Scientist: How does a binder grip a site that mixes acidic side chains, small nonpolar residues and exposed loop backbone? That is the problem posed by this target, a bacterial VOC family protein.

The target sequence: MSEGFDSQIIFFHTDDLELVHRFYGGVLGLPLALDQDVFRIYRTSPSAYLGFCTTTSPEFSAGAMITLVTDDVDGVAEKLTAAGAPCEKMPSPNPGFSIYNCFFRDPEGRMIEIQRFDDPGWDMSGR

The starting minibinder, 64 residues long: SKYSVNFLITPRTDDDGDTYYRVVAAVKDEDDPYNTRTVYSLEAATEEEAEELVAEIEEAADAL

Colleague: It lays a three-stranded sheet and a loop against a target helix and neighbouring loops. All structures and binding effects here are computed, not measured. Each trial is compared with the template, the best design so far, and only improvements carry forward.

Scientist: The first trial is F7→L/R12→Q/P33→A/Y34→Q. On the binder's first strand, F7 grazes target T81 and M90, and R12 pairs with target E78. In the loop, P33 rests on target P86, while Y34 nestles among target residues including F23, P86 and P107. Should these go into affinity maturation?

Colleague: No; they are predicted to undermine binding severely, leaving no reliable pose. Losing the tyrosine and salt bridge may matter, but their effects are entangled.

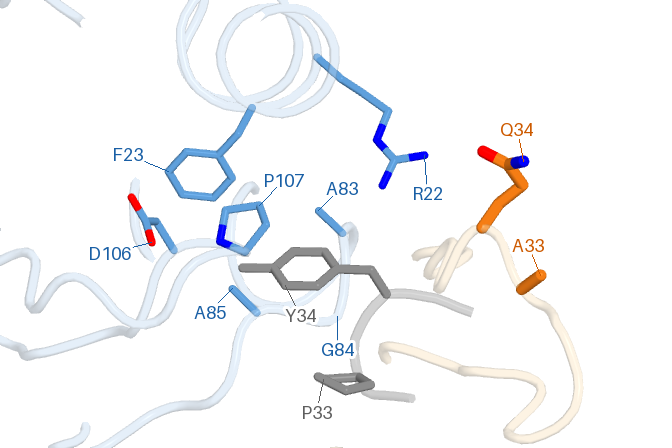
Y34→Q/P33→A overlaid on the template's pose near target F23 and P107, with old side chains gray, new ones orange and target residues blue. The close-ups each come from a single predicted structure, whose polar contacts are dashed; the text goes by what most predictions agree on, which may be fewer bonds.

Scientist: Binder R22, on the second strand, packs against target E78 and forms a salt bridge with it. Which binds more tightly, R22→L or the template?

Colleague: The template, by a wide predicted margin. The variant cannot be placed confidently, probably because leucine offers the carboxylate no countercharge.

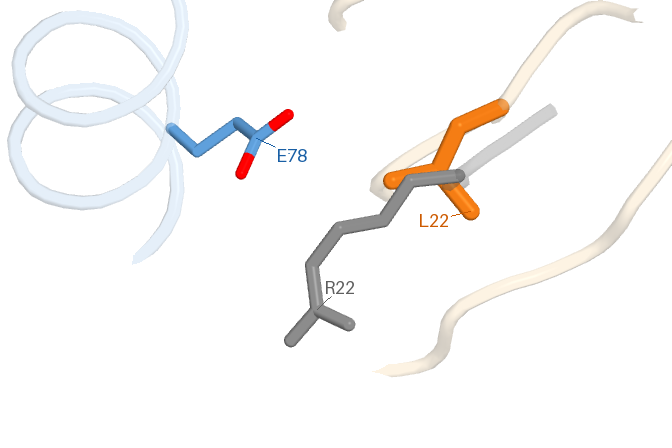
R22→L beside target E78.

Scientist: Is the binder worse after F7→M alone, at that glancing contact with target T81 and M90?

Colleague: No, predicted binding is about the same. Methionine brushes the same residues, so the ring seems dispensable. The template keeps F7.

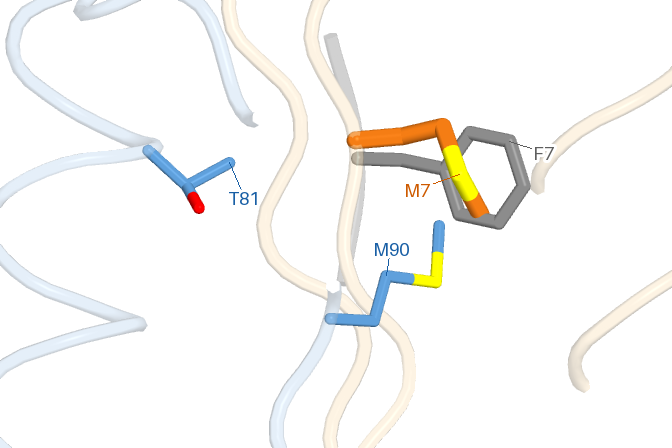
F7→M beside target T81 and M90.

Scientist: First-strand L8 lies against target A77, E78, T81, M90 and P91. Does L8→E make the binder stick better?

Colleague: No, modelled binding is far worse, with no dependable pose. A carboxylate probably suits neither this largely nonpolar patch nor the nearby target E78.

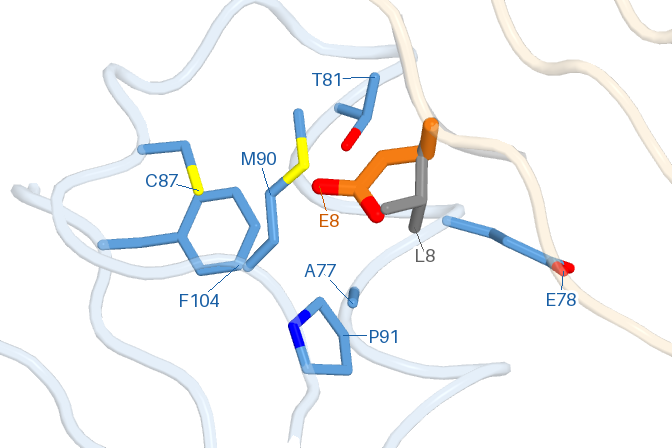
L8→E overlaid on the template's pose near target A77, E78, M90 and P91.

Scientist: What's the verdict on N6→D/L8→F/P33→A/Y34→A? First-strand N6 hydrogen-bonds to the backbone of target T81 and A85; the others cover the patches around target M90 and P86.

Colleague: Strongly unfavourable in the prediction, with no clear placement. Aspartate loses the amide donor, phenylalanine may crowd its patch and the alanines offer less surface; any could contribute.

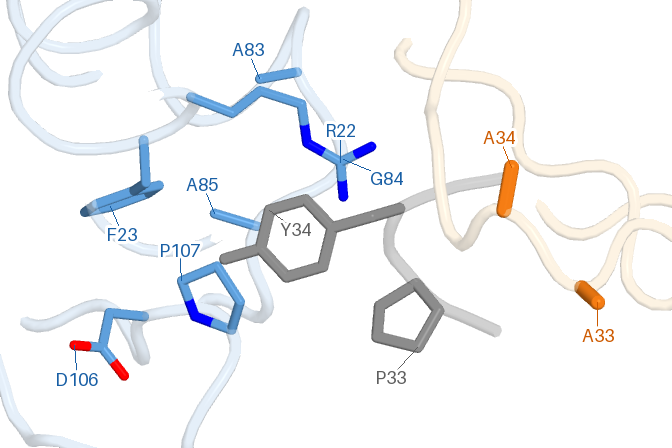
Y34→A/P33→A overlaid on the template's pose near target F23, D106 and P107.

Scientist: A60, in the binder's helix, has no lasting target contact. Is the effect of A60→L on affinity positive, negative or null?

Colleague: Negative, as computed, and the pose becomes uncertain. The contacts don't explain why.

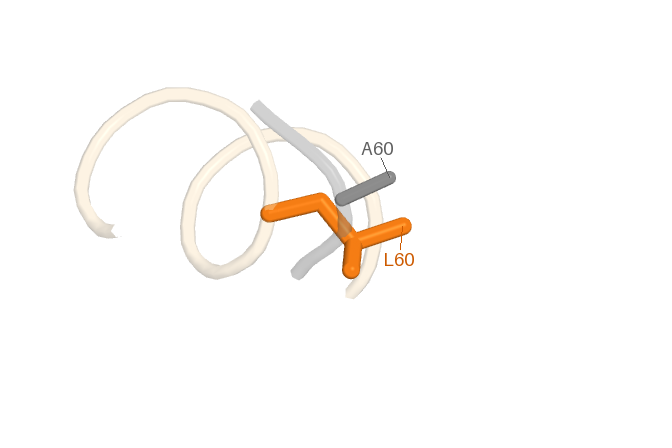
A60→L, with no target residue close enough to draw.

Scientist: Binder loop residue T36 skims target A82, A83 and G84. Should T36→V go forward?

Colleague: Yes; it is predicted to boost binding and joins the template. Valine skims the same residues, while binder K28 gains a hydrogen bond to the target G84 backbone. Swapping hydroxyl for methyl may help indirectly, by settling the loop.

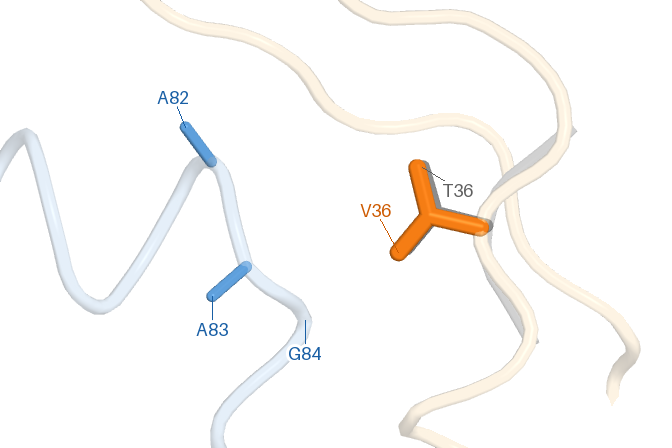
T36→V beside target A82, A83 and G84.

Scientist: Next is L8→A/P11→W/V24→S/V39→I, all in the sheet. L8 and V24 share target E78 and T81, both valines touch target A82, and P11 grazes target D74. Does variant or template bind more tightly?

Colleague: The template is predicted to, by far. No convincing pose emerges. Shrinking L8 and making V24 polar could strip away nonpolar packing, though neither change is isolated.

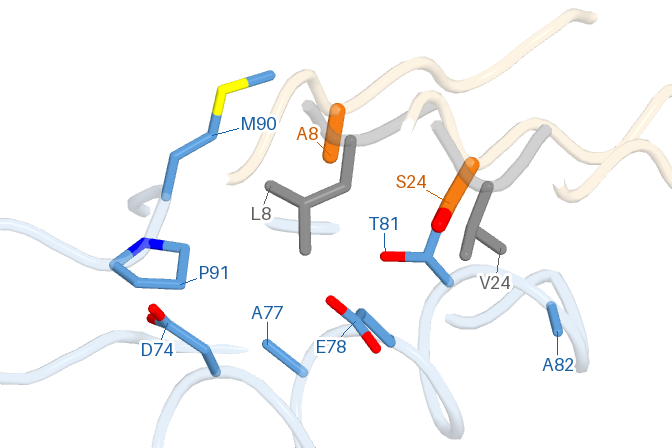
L8→A/V24→S overlaid on the template's pose near target E78, T81, A82 and M90.

Scientist: F7→Y adds a hydroxyl to the ring that brushes target T81 and M90. Is that a worse binder?

Colleague: Yes, much worse by prediction, and its placement is unresolved. The hydroxyl might be awkward to accommodate, but such light contacts don't explain so large a loss.

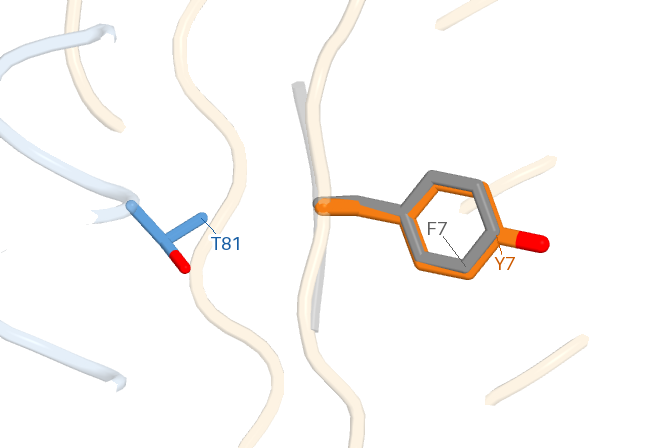
F7→Y overlaid on the template's pose near target T81.

Scientist: L8→R/R12→L/R22→N/Y34→F changes the leucine against target M90, both arginines paired with target E78, and the tyrosine hydrogen-bonded to the target R105 backbone. Does it stick better?

Colleague: No, expected binding is far weaker, without a credible pose. Removing both salt bridges and the hydroxyl while putting charge on a nonpolar patch offers several possible causes.

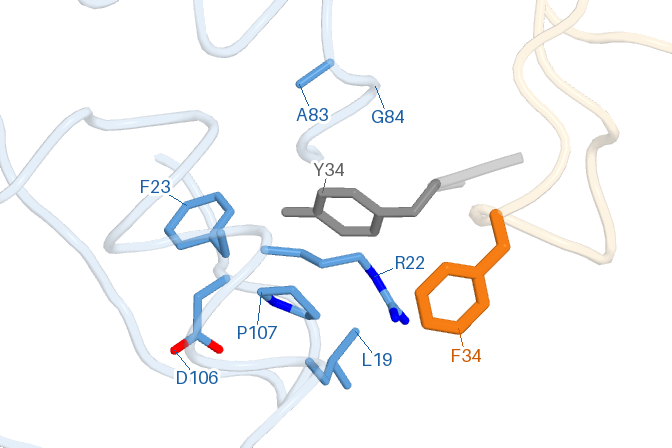
Y34→F overlaid on the template's pose near target F23, D106 and P107.

Scientist: What's the verdict on V24→F/Y34→E/V36→I/V39→A? The binder's valines gather around target A82, and Y34 lies against target F23, D106 and P107.

Colleague: Very unfavourable for predicted binding; no pose is trustworthy. Phenylalanine might crowd the target helix, and target D106 might repel glutamate, but the blame cannot be divided.

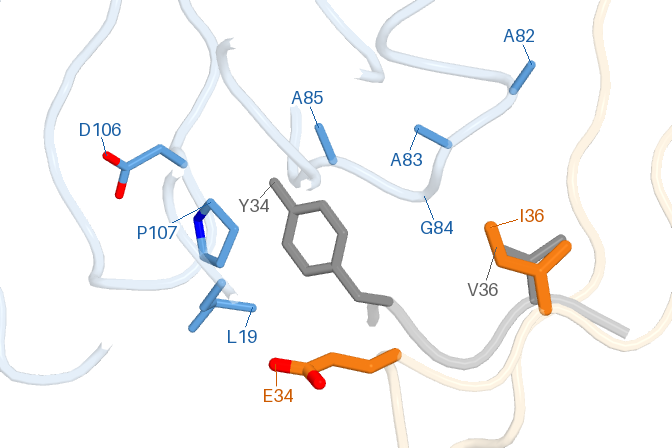
Y34→E/V36→I overlaid on the template's pose near target A82, D106 and P107.

Scientist: S1→G/P11→K/T38→D/E52→A spans the binder's terminus, sheet and helix. P11 just reaches target D74; the others have no stable contact. Positive, negative or null?

Colleague: Strongly negative in the modelling, with the binding arrangement uncertain. The original contacts offer little explanation.

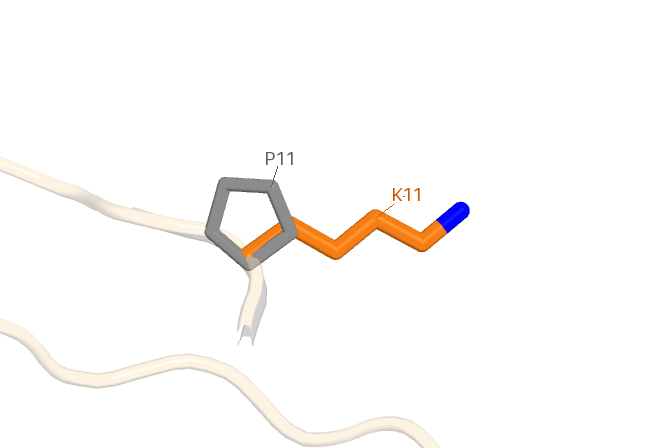
P11→K overlaid on the template's pose, with no target residue close enough to draw.

Scientist: N6→Q lengthens the amide side chain that hydrogen-bonds to the backbone of target T81 and A85. Should it go forward?

Colleague: Yes; predicted binding improves greatly, and Q6 enters the template. It keeps the bond to target A85 and loses the one to T81. The extra methylene may let the amide meet the loop with better geometry.

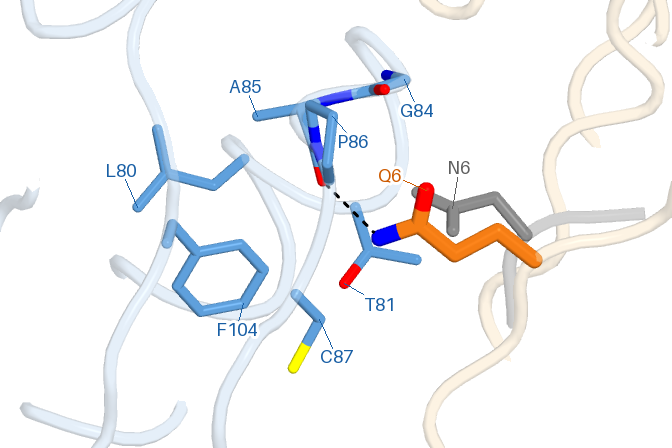
N6→Q beside target T81, A85, P86 and C87.

Scientist: Y34→D replaces only the ring that contacts target F23, A85, P86, D106 and P107, along with its bond to the R105 backbone. Which binds more tightly, variant or template?

Colleague: The template, according to the prediction. Aspartate makes no persistent contact, and binder P33 leaves target P86, although binder K28 gains packing against target G84. A short acid probably cannot fill the ring's space.

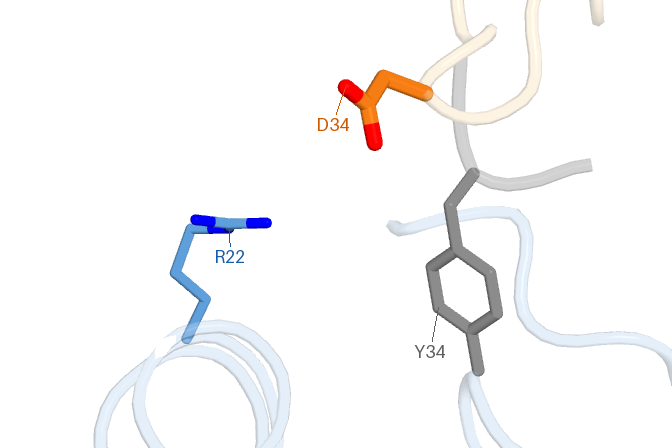
Y34→D near the target's R22, with the old binder overlaid on the new pose.

Scientist: Is the binder worse after R22→E, which reverses a charge paired with target E78?

Colleague: Yes, computed binding is far worse, with no assured pose. Repulsion is plausible, but neutral leucine also fares badly here, so the missing salt bridge is the likelier shared cause.

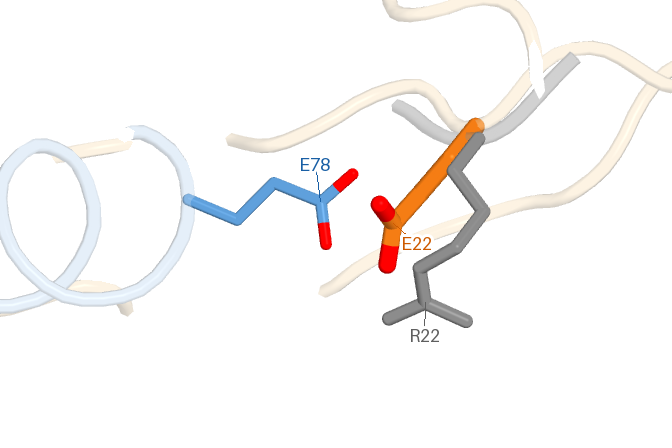
R22→E overlaid on the template's pose near target E78.

Scientist: Binder S4, on the first strand, has no regular contact with the target. Does S4→T improve its grip?

Colleague: No, predicted binding stays roughly level. Threonine also stays out of contact, which probably explains it. S4 remains.

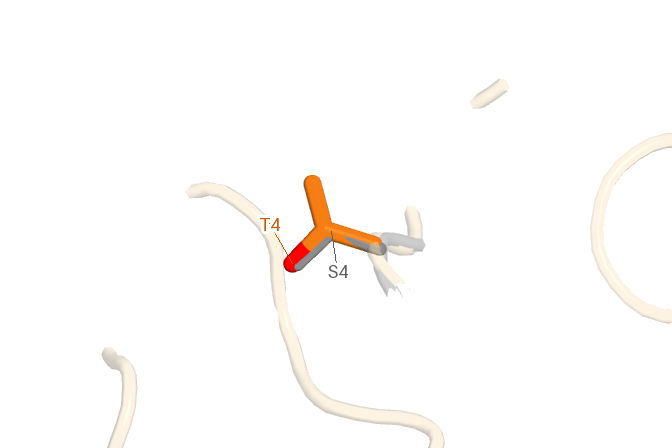
S4→T, with no target residue close enough to draw.

Scientist: What's the verdict on Q6→E, replacing the amide bonded to the target A85 backbone?

Colleague: Unfavourable, with much weaker predicted binding. Glutamate lies against target A85 and P86 and hydrogen-bonds to the C87 backbone. Binder F7 and K28 gain packing on target M90 and G84 respectively, but P33 and Y34 both lose target P86. The new contacts may not repay desolvating a charge and losing a donor.

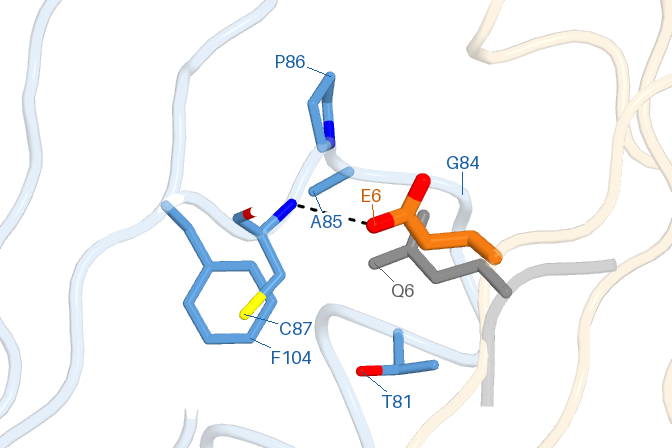
Q6→E beside target A85, P86 and C87.

Scientist: Consider F7→A/E30→S/D31→E/S41→Y. F7 grazes target T81 and M90; the binder's two loop acids and third-strand S41 make no sustained contact. Positive, negative or null?

Colleague: Positive, as predicted, and all four join the template. A7 still grazes the same pair, and Y41 brushes target A82, which binder A26 no longer packs against. Q6 gains packing with target P86 and C87 and a hydrogen bond to the C87 backbone. The binder may sit slightly differently, but no single replacement can take credit.

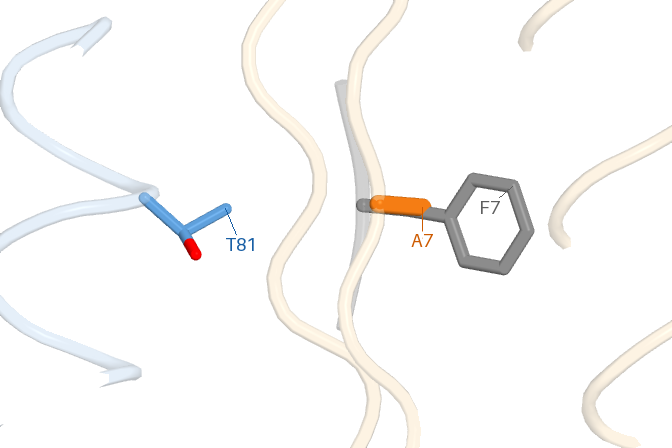
F7→A beside target T81.

Scientist: In L8→G/T10→Y/Y34→E/Y41→V, first-strand T10 touches target D74 and hydrogen-bonds to E78. L8 and Y34 occupy the patches at target M90 and P107, and Y41 skims target A82. Should these go forward?

Colleague: No; they are expected to weaken binding sharply, and no reliable pose remains. Losing the leucine and the loop tyrosine is a plausible cause, though the other replacements could contribute.

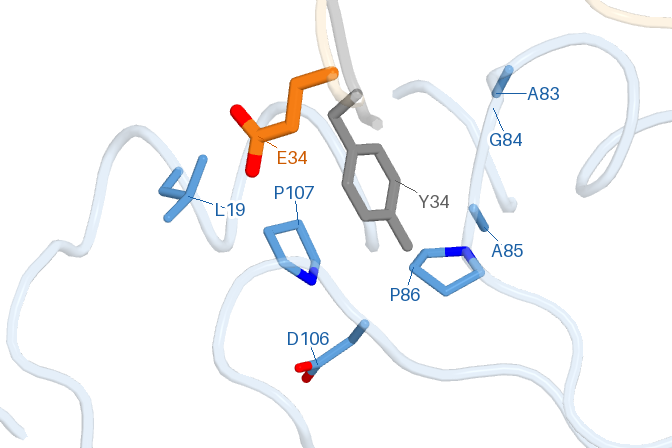
Y34→E beside target P86, D106 and P107.

Scientist: Which design is best overall?

Colleague: The one carrying N6→Q/F7→A/E30→S/D31→E/T36→V/S41→Y. It is predicted to bind far better than the start, with a confidently modelled interface.

Its sequence: SKYSVQALITPRTDDDGDTYYRVVAAVKDSEDPYNVRTVYYLEAATEEEAEELVAEIEEAADAL

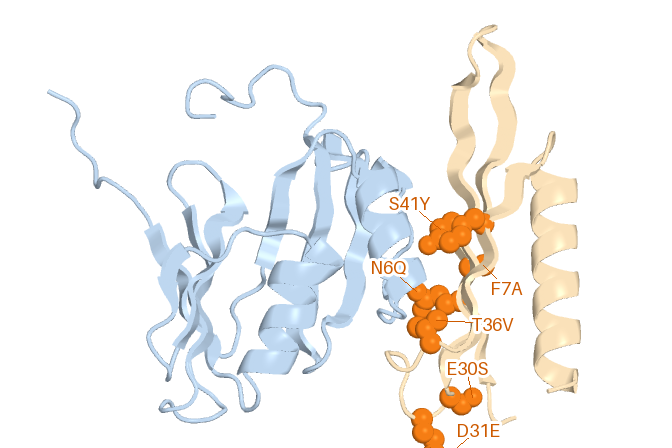
The final complex, with the target pale blue, the binder pale orange and side chains that differ from the start as orange spheres.

Scientist: So what does this target want from a binder?

Colleague: The predictions favour nonpolar packing from binder L8, V24 and V39 along the target helix, with R12, R22 and T10 supplying positive charge and a hydroxyl around target E78. For the target's loop backbone, they favour a long neutral amide at binder position 6, with K28 as another donor. In the binder's loop, they favour valine at 36 and tyrosine at 34, which lies against target F23 and P107 while P33 rests on target P86.

They disfavour acids at binder positions 6, 8, 22 and 34, leucine at 22, and tyrosine at 7, although position 7 needs no ring. Even away from the interface, as with leucine at 60, a replacement can cost predicted binding.